# Reading a Minibinder's Interface with an Rrf2 Family Regulator

The starting design is a helical minibinder of 63 residues that rests its first two helices against an Rrf2 family transcriptional regulator from Pseudomonadota.

Target sequence: MLDIRFPTAMQMVLCIAKADSEGRRCTSKILADGLDANPSFVRKMMVPLTRDGIIVSTLGRCGTTRLGRPADQITLCDIYTSVIEDKPLMAGRPDVPALCVVSANACWYFKQLAKEAEQASLDVLARRTVADALREIMQRNEVHPDQRCAS

Starting binder sequence: NLLAEWLAAAQRMAEGARGNPEARRRARQVLALIIEYVEEEEEDEETARYYSARFRRLLRALQ

This is the structural model for those sequences.
């Protein structure tokens, strides 16, 4: 089952960052329409992002959303950890009987391996800010204006 | 259950916000978003009423 929480939240924050740079503000409806995403799902993601200071929202009929801090001070890792709520990237097998030396130690070994893989993924995300990502996206759009997922 | 997890988190956030104006302001914004979500999106009226009342109590305590 695909978990789209991180890519959706990342796109939300990037859209907000772009609007901020252009002097425009976003509502949750504008974000959902621009993302072609369920408004309820967008609102659900706004909760952790606001909690963690990534975005700031005002409520009411004309409520808007802005970045909670400068785009070069928000890493993609900040967004990931905000909305994923730390479910493990890879789950181990529970209740495995200790029938042999492999079975007896497999849970421990898998947990160490999963932890290393997860940390490597988070390190990749931590090296990029929202400002970096927006810059790369805008540069690609200049070279490949057809906006295809792959070339 | 999402609402139960959010209630537990909101309770911790409200307690951690004591004596910190910026943390209190952020907690109020989060609670307002949650209340709006619950009242507009939760289909079961009894569940919505139950959780909305609890989130609103926390919000009042932060004022």

From binder helix 1, Leu2 and Trp6 lie against target Lys44, Trp6 also meets Val47, and Met13 touches Arg51. From helix 2, Arg26, Val30, Leu33, Ile34 and Tyr37 line the same target helix between Lys44 and Arg51, while Glu40 and Glu41 form salt bridges with target Arg43.

All structures here are predicted, and the binding outcomes are computed from their interfaces rather than measured. Each trial makes one replacement in the working design, meaning the best design so far, and is judged against it.

## The middle of helix 2

Trial 1. What does E36D, which shortens an acidic side chain in binder helix 2, do to binding?

Prediction: E36D is predicted to strengthen binding. Binder Glu36 only grazes target Arg43, whereas Asp36 makes a salt bridge and a backbone hydrogen bond with it. The charge is the same, so the benefit probably comes from where the shorter side chain holds its carboxylate. Asp36 enters the working design.

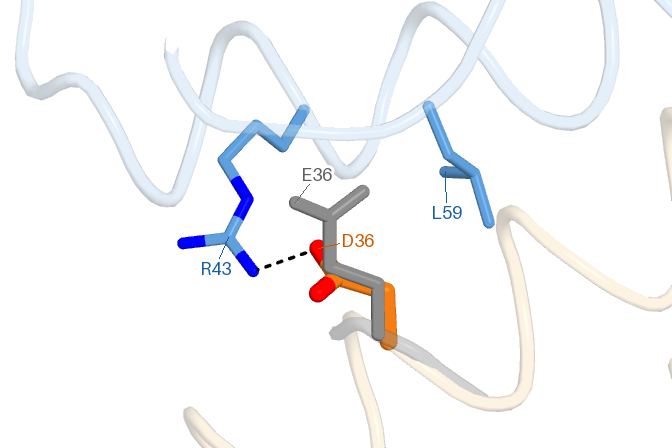
E36D is shown with the old side chain in gray, the new one in orange, and target Arg43 and Leu59 in blue. These views use one predicted model apiece and draw its polar contacts as dashes; the text follows the consensus of the predictions, so the two can differ.

Trial 2. How does the design fare with A32D, one turn earlier in that helix?

Prediction: A32D brings a predicted gain and is carried forward. Binder Ala32 and Asp32 both rest against target Leu59, so the contacts do not explain the difference. Extra negative charge may suit a site rich in arginine and lysine, although Asp32 forms no salt bridge.

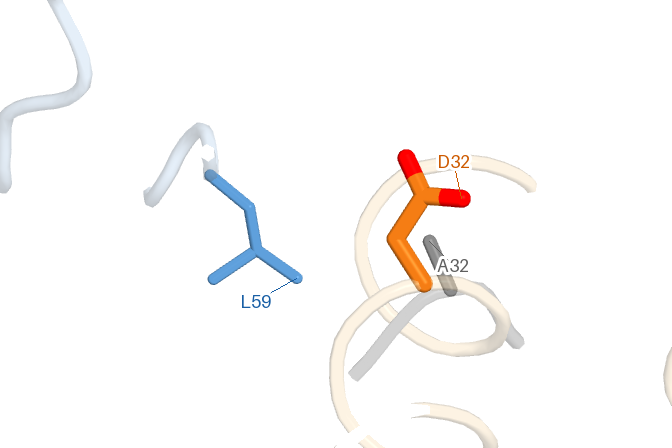
A32D is shown beside target Leu59.

Trial 3. With Asp32 in place, what follows from D36E, a return to glutamate?

Prediction: The result is a predicted loss, and Asp36 stays. Binder Asp36 pairs with target Arg43 and touches Leu59, but Glu36 holds no consistent contact. Binder Leu33 also loses touch with Leu59. This agrees with the first trial in suggesting that side-chain length matters here, even at equal charge.

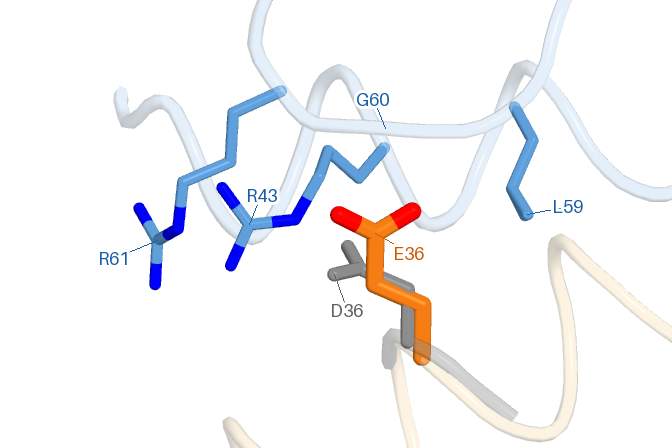
D36E appears with target Arg43, Leu59, Gly60 and Arg61.

## Helix 1 and the near end of helix 2

Trial 4. What happens when W6G removes an aromatic side chain from binder helix 1?

Prediction: W6G is predicted to weaken binding greatly and is dropped. Binder Trp6 covers target Lys44 and Val47, and the glycine variant cannot be placed on the target with confidence. Losing the broad nonpolar ring is a likely cause, and glycine's flexibility may also loosen the helix.

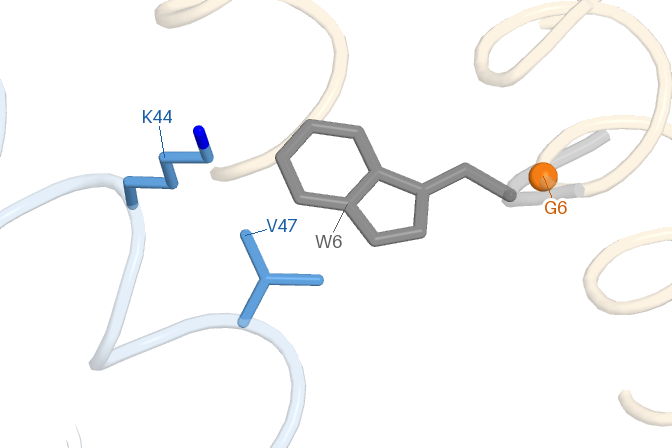
W6G is overlaid on the earlier design's pose, with target Lys44 and Val47.

Trial 5. One turn further along helix 1, what is the effect of A9T?

Prediction: A predicted gain follows, so Thr9 joins the working design. Binder Ala9 has no regular partner on the target, while Thr9 reaches Arg51. Binder Arg26 also regains the contact with Arg51 that it has in the starting design. The larger side chain plausibly fills out the packing around this target arginine.

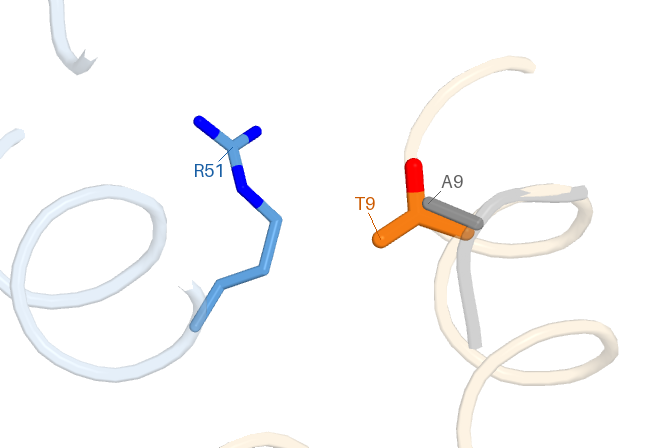
A9T is shown next to target Arg51.

Trial 6. How does binding respond to R25E, a charge reversal early in binder helix 2?

Prediction: Predicted binding is essentially unchanged, and the working design keeps Arg25. Neither arginine nor glutamate at this position engages the target consistently. Making the binder more negative therefore seems insufficient in itself, and the location of the charge probably matters.

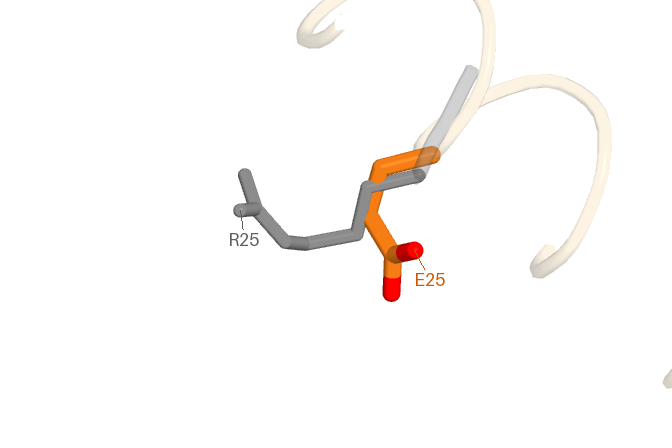
R25E is shown with no target residue near enough to draw.

## Around target Val47 and Arg51

Trial 7. What comes of I34L, which exchanges a helix 2 residue for its isomer?

Prediction: I34L produces a large predicted loss, so Ile34 remains. Both binder residues touch target Val47, and that shared contact leaves the loss unexplained. Isoleucine branches closer to the backbone than leucine does, and its shape may fit better against the target or between the binder's own helices.

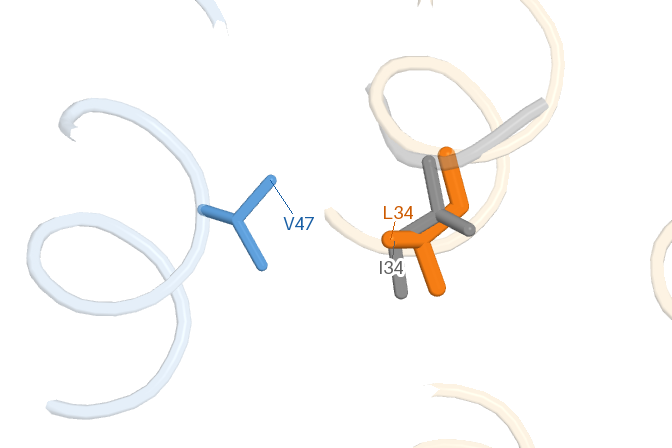
I34L appears alongside target Val47.

Trial 8. Back in binder helix 1, what does T9L do?

Prediction: T9L leaves predicted binding about level, and Thr9 is retained. Binder Leu9 lies against target Arg51 as threonine does. Since leucine has no hydroxyl group, the advantage over alanine probably comes from having enough bulk to reach the arginine, with little need for a hydrogen bond.

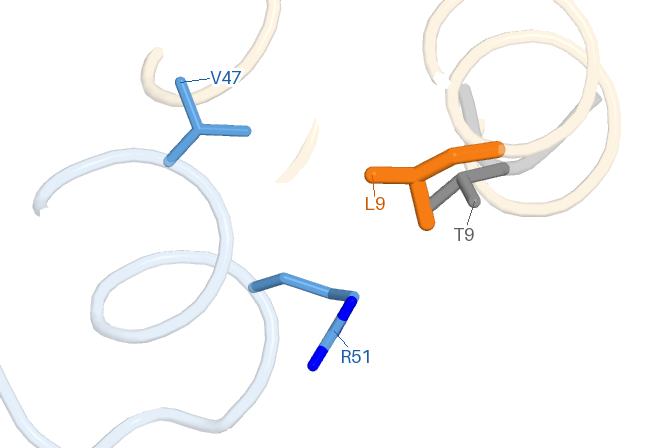
T9L is shown with target Val47 and Arg51.

Trial 9. How does L33S, which puts a small polar residue in binder helix 2, affect the design?

Prediction: Binding is predicted to weaken sharply, and the replacement is discarded. Binder Leu33 nestles among target Met46, Val47, Thr50, Ser57 and Leu59, of which Ser33 reaches only Val47. Binder Tyr37 picks up a contact with target Arg43, but Thr9, Met13 and Arg26 all part from Arg51. Leucine appears to fill a largely nonpolar hollow and help seat the rest of the interface.

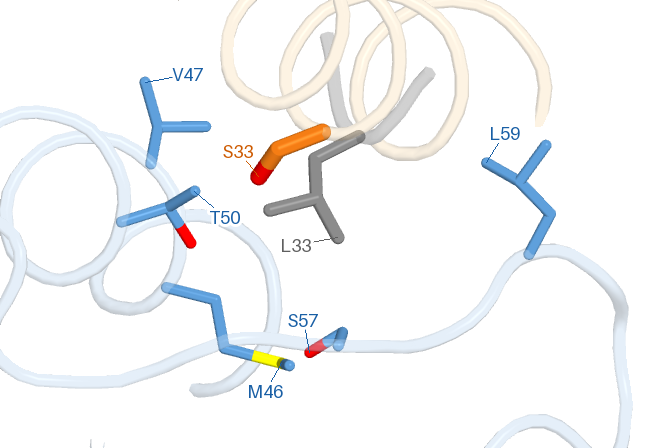
L33S is shown among target Met46, Val47, Thr50, Ser57 and Leu59.

Trial 10. What results when A10L enlarges a side chain in binder helix 1?

Prediction: The predicted loss is large, and Ala10 stays. Neither Ala10 nor Leu10 has a stable contact with the target, yet binder Arg26 separates from target Arg51 and binder Asp36 from target Leu59. The effect looks indirect: the added bulk may crowd the binder's helices and shift the surface they present.

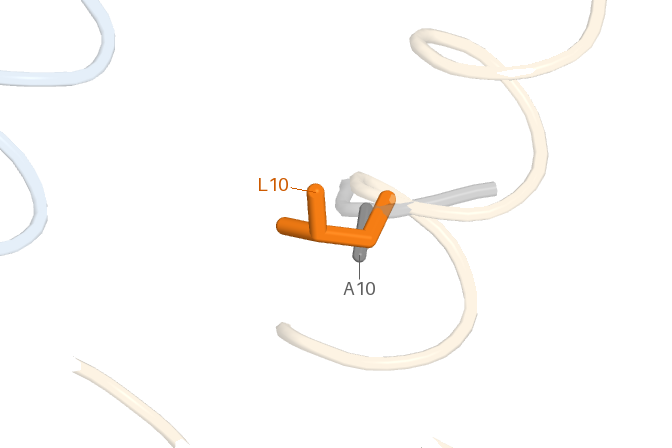
A10L is shown without target residues, as none lies close enough.

## From target Ser40 to the strand and loop at Ser57 and Leu59

Trial 11. What is the outcome of E41R, a charge reversal late in binder helix 2?

Prediction: E41R is predicted to weaken binding severely and is not kept. Binder Arg41 preserves the packing and hydrogen bond with target Ser40 but lacks the salt bridge that Glu41 makes with Arg43. Binder Asp36 also loses its bridge to Arg43, and both Asp32 and Asp36 leave target Leu59. Binder Glu40 gains salt bridges with target Arg43 and Arg61, and Asp36 gains a hydrogen bond to the Arg61 backbone, but these do not compensate. A positive charge near Arg43 probably upsets the surrounding charge pairs.

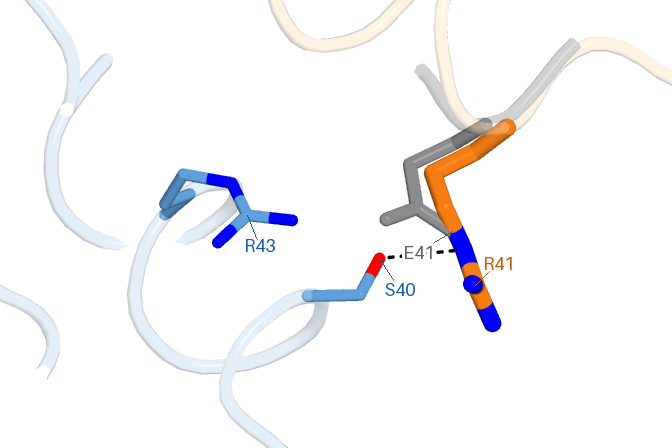
E41R appears with target Ser40 and Arg43.

Trial 12. How does the design respond when L33W places an aromatic residue in binder helix 2?

Prediction: L33W gives a large predicted loss, so Leu33 is kept. Binder Trp33 still meets target Met46, Thr50 and Ser57, adds a hydrogen bond to Ser57, and extends to Ser28, Arg43, Gly60 and Arg61. Binder Gln29 also gains a hydrogen bond to the Ser57 backbone. However, leucine's contacts with target Val47 and Leu59 disappear, as does that of binder Asp36 with Leu59. Taken with L33S, this suggests that a snug fit matters more here than a wide reach.

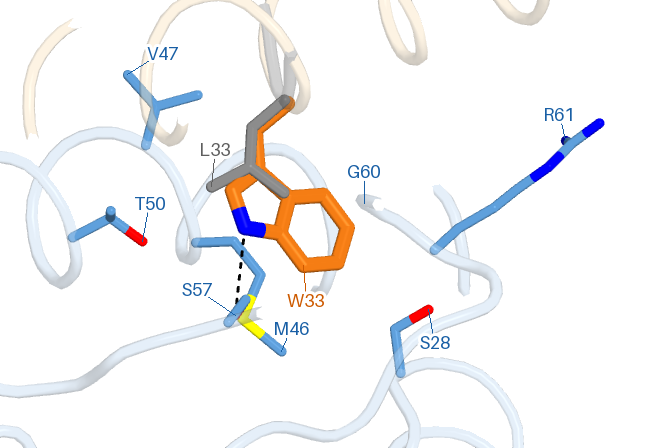
L33W is shown among target residues including Met46, Val47, Thr50, Ser57 and Arg61.

## The binder's periphery

Trial 13. What does L2D, an acidic replacement at the start of binder helix 1, do to binding?

Prediction: L2D is predicted to weaken binding, and Leu2 remains. Binder Leu2 lies along target Lys44, while Asp2 forms a salt bridge with it. Lysine has a long hydrocarbon stem below its charged tip, and covering that stem may be worth more than a charge pair that must compete with water.

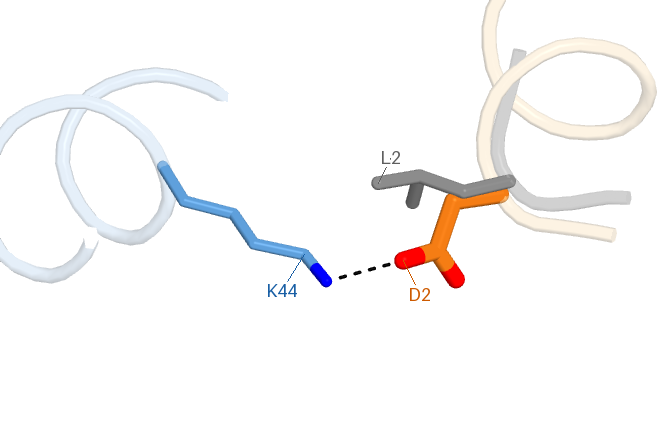
L2D is shown beside target Lys44.

Trial 14. What happens with R26L, which trades a charged residue in binder helix 2 for a nonpolar one?

Prediction: A large predicted loss results, and Arg26 is retained. Binder Arg26 rests against target Arg51, whereas the leucine variant has no reliable placement from which to read contacts. Arginines can stack their flat ends or align their stems despite their like charges, and leucine may lack the reach or shape to substitute.

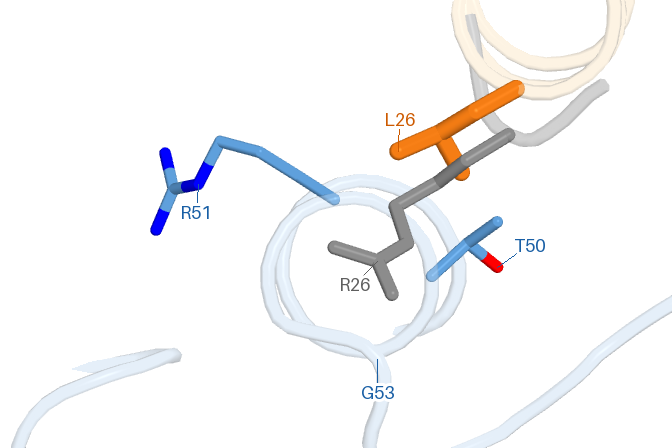
R26L is superimposed on the earlier design's pose, with target Thr50, Arg51 and Gly53.

Trial 15. In binder helix 3, what is the effect of the charge reversal R49E?

Prediction: R49E makes no appreciable difference to predicted binding, so Arg49 stays. Neither side chain maintains contact with the target. As at binder position 25, a charge away from the interface appears to have little influence.

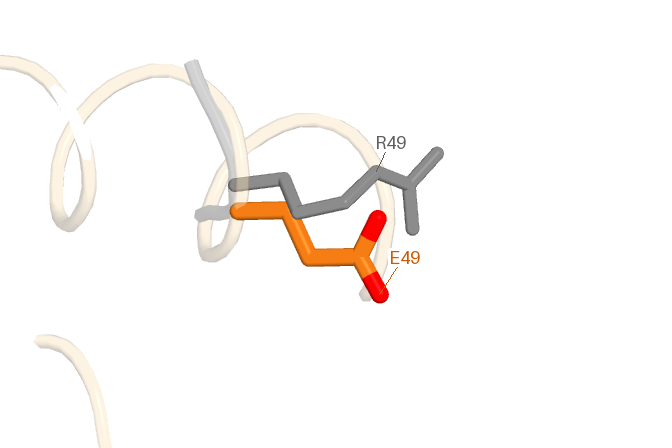
R49E is shown with no target residue in drawing range.

## Helix 2 opposite target Arg43 and Lys44

Trial 16. How does E41L, which replaces a binder acid with a neutral side chain, turn out?

Prediction: E41L leads to a predicted loss and is set aside. Binder Leu41 touches target Ser40 and Arg43 but cannot supply glutamate's hydrogen bond to the serine or salt bridge to the arginine. Binder Glu40 pairs with Arg43 instead, without making up the difference. The loss is milder than with E41R, consistent with a position that prefers negative charge and tolerates positive charge least.

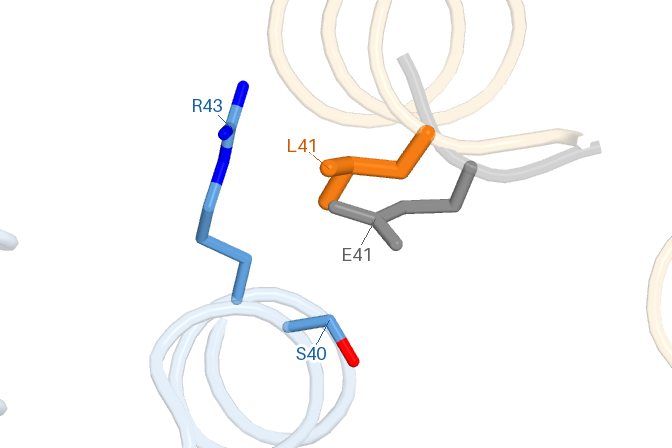
E41L is shown next to target Ser40 and Arg43.

Trial 17. What follows when Y37F removes a hydroxyl group from binder helix 2?

Prediction: Predicted binding holds about steady, and the working design keeps Tyr37. Both binder side chains lean on target Lys44, which suggests that the aromatic ring provides the contact and the hydroxyl adds little.

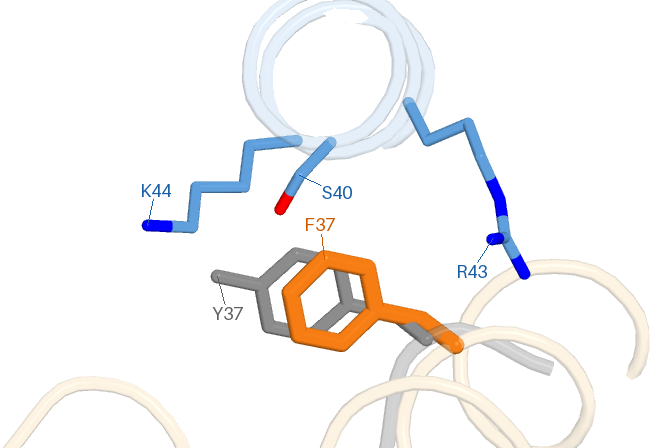
Y37F appears with target Ser40, Arg43 and Lys44.

## The whole interface

The best design overall carries E36D, A32D and A9T. It is predicted to bind far more strongly than the starting design, and its interface is modelled with confidence.

Final binder sequence: NLLAEWLATAQRMAEGARGNPEARRRARQVLDLIIDYVEEEEEDEETARYYSARFRRLLRALQ

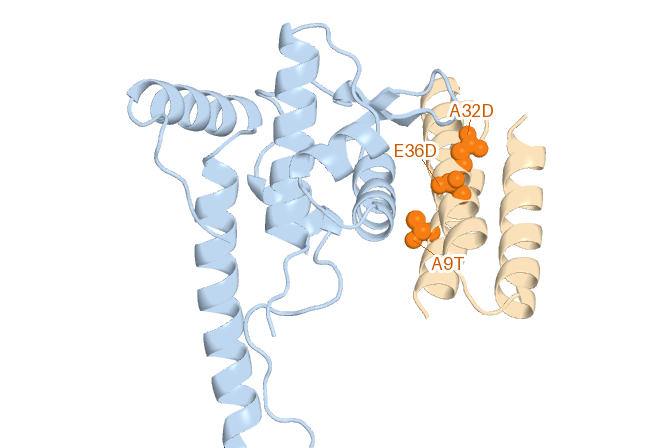
The final complex shows the target in pale blue and the binder in pale orange, with the side chains from A9T, A32D and E36D as orange spheres.

The predictions favor a binder with a closely fitted nonpolar center. Binder Leu33 sits among target Met46, Val47, Thr50, Ser57 and Leu59, supported by binder Ile34 and Trp6 on Val47. Along target Lys44, they favor packing from Trp6, Leu2 and an aromatic ring at position 37, either tyrosine or phenylalanine. Around target Arg51, they favor Arg26 and a residue larger than alanine at position 9, either threonine or leucine. Binder Met13 and Val30 also touch Arg51, but neither is tested.

Near target Arg43, the predictions favor well-placed acids: aspartate at binder position 36 and glutamate at 41, which also hydrogen bonds to target Ser40. Aspartate at 32, beside target Leu59, helps for less clear reasons, while charge reversals at 25 and 49 make little difference.

On the same computed evidence, the binder replacements to avoid are serine or tryptophan at 33, glycine at 6, aspartate at 2, glutamate at 36, leucine at 10, 26 or 34, and leucine or especially arginine at 41.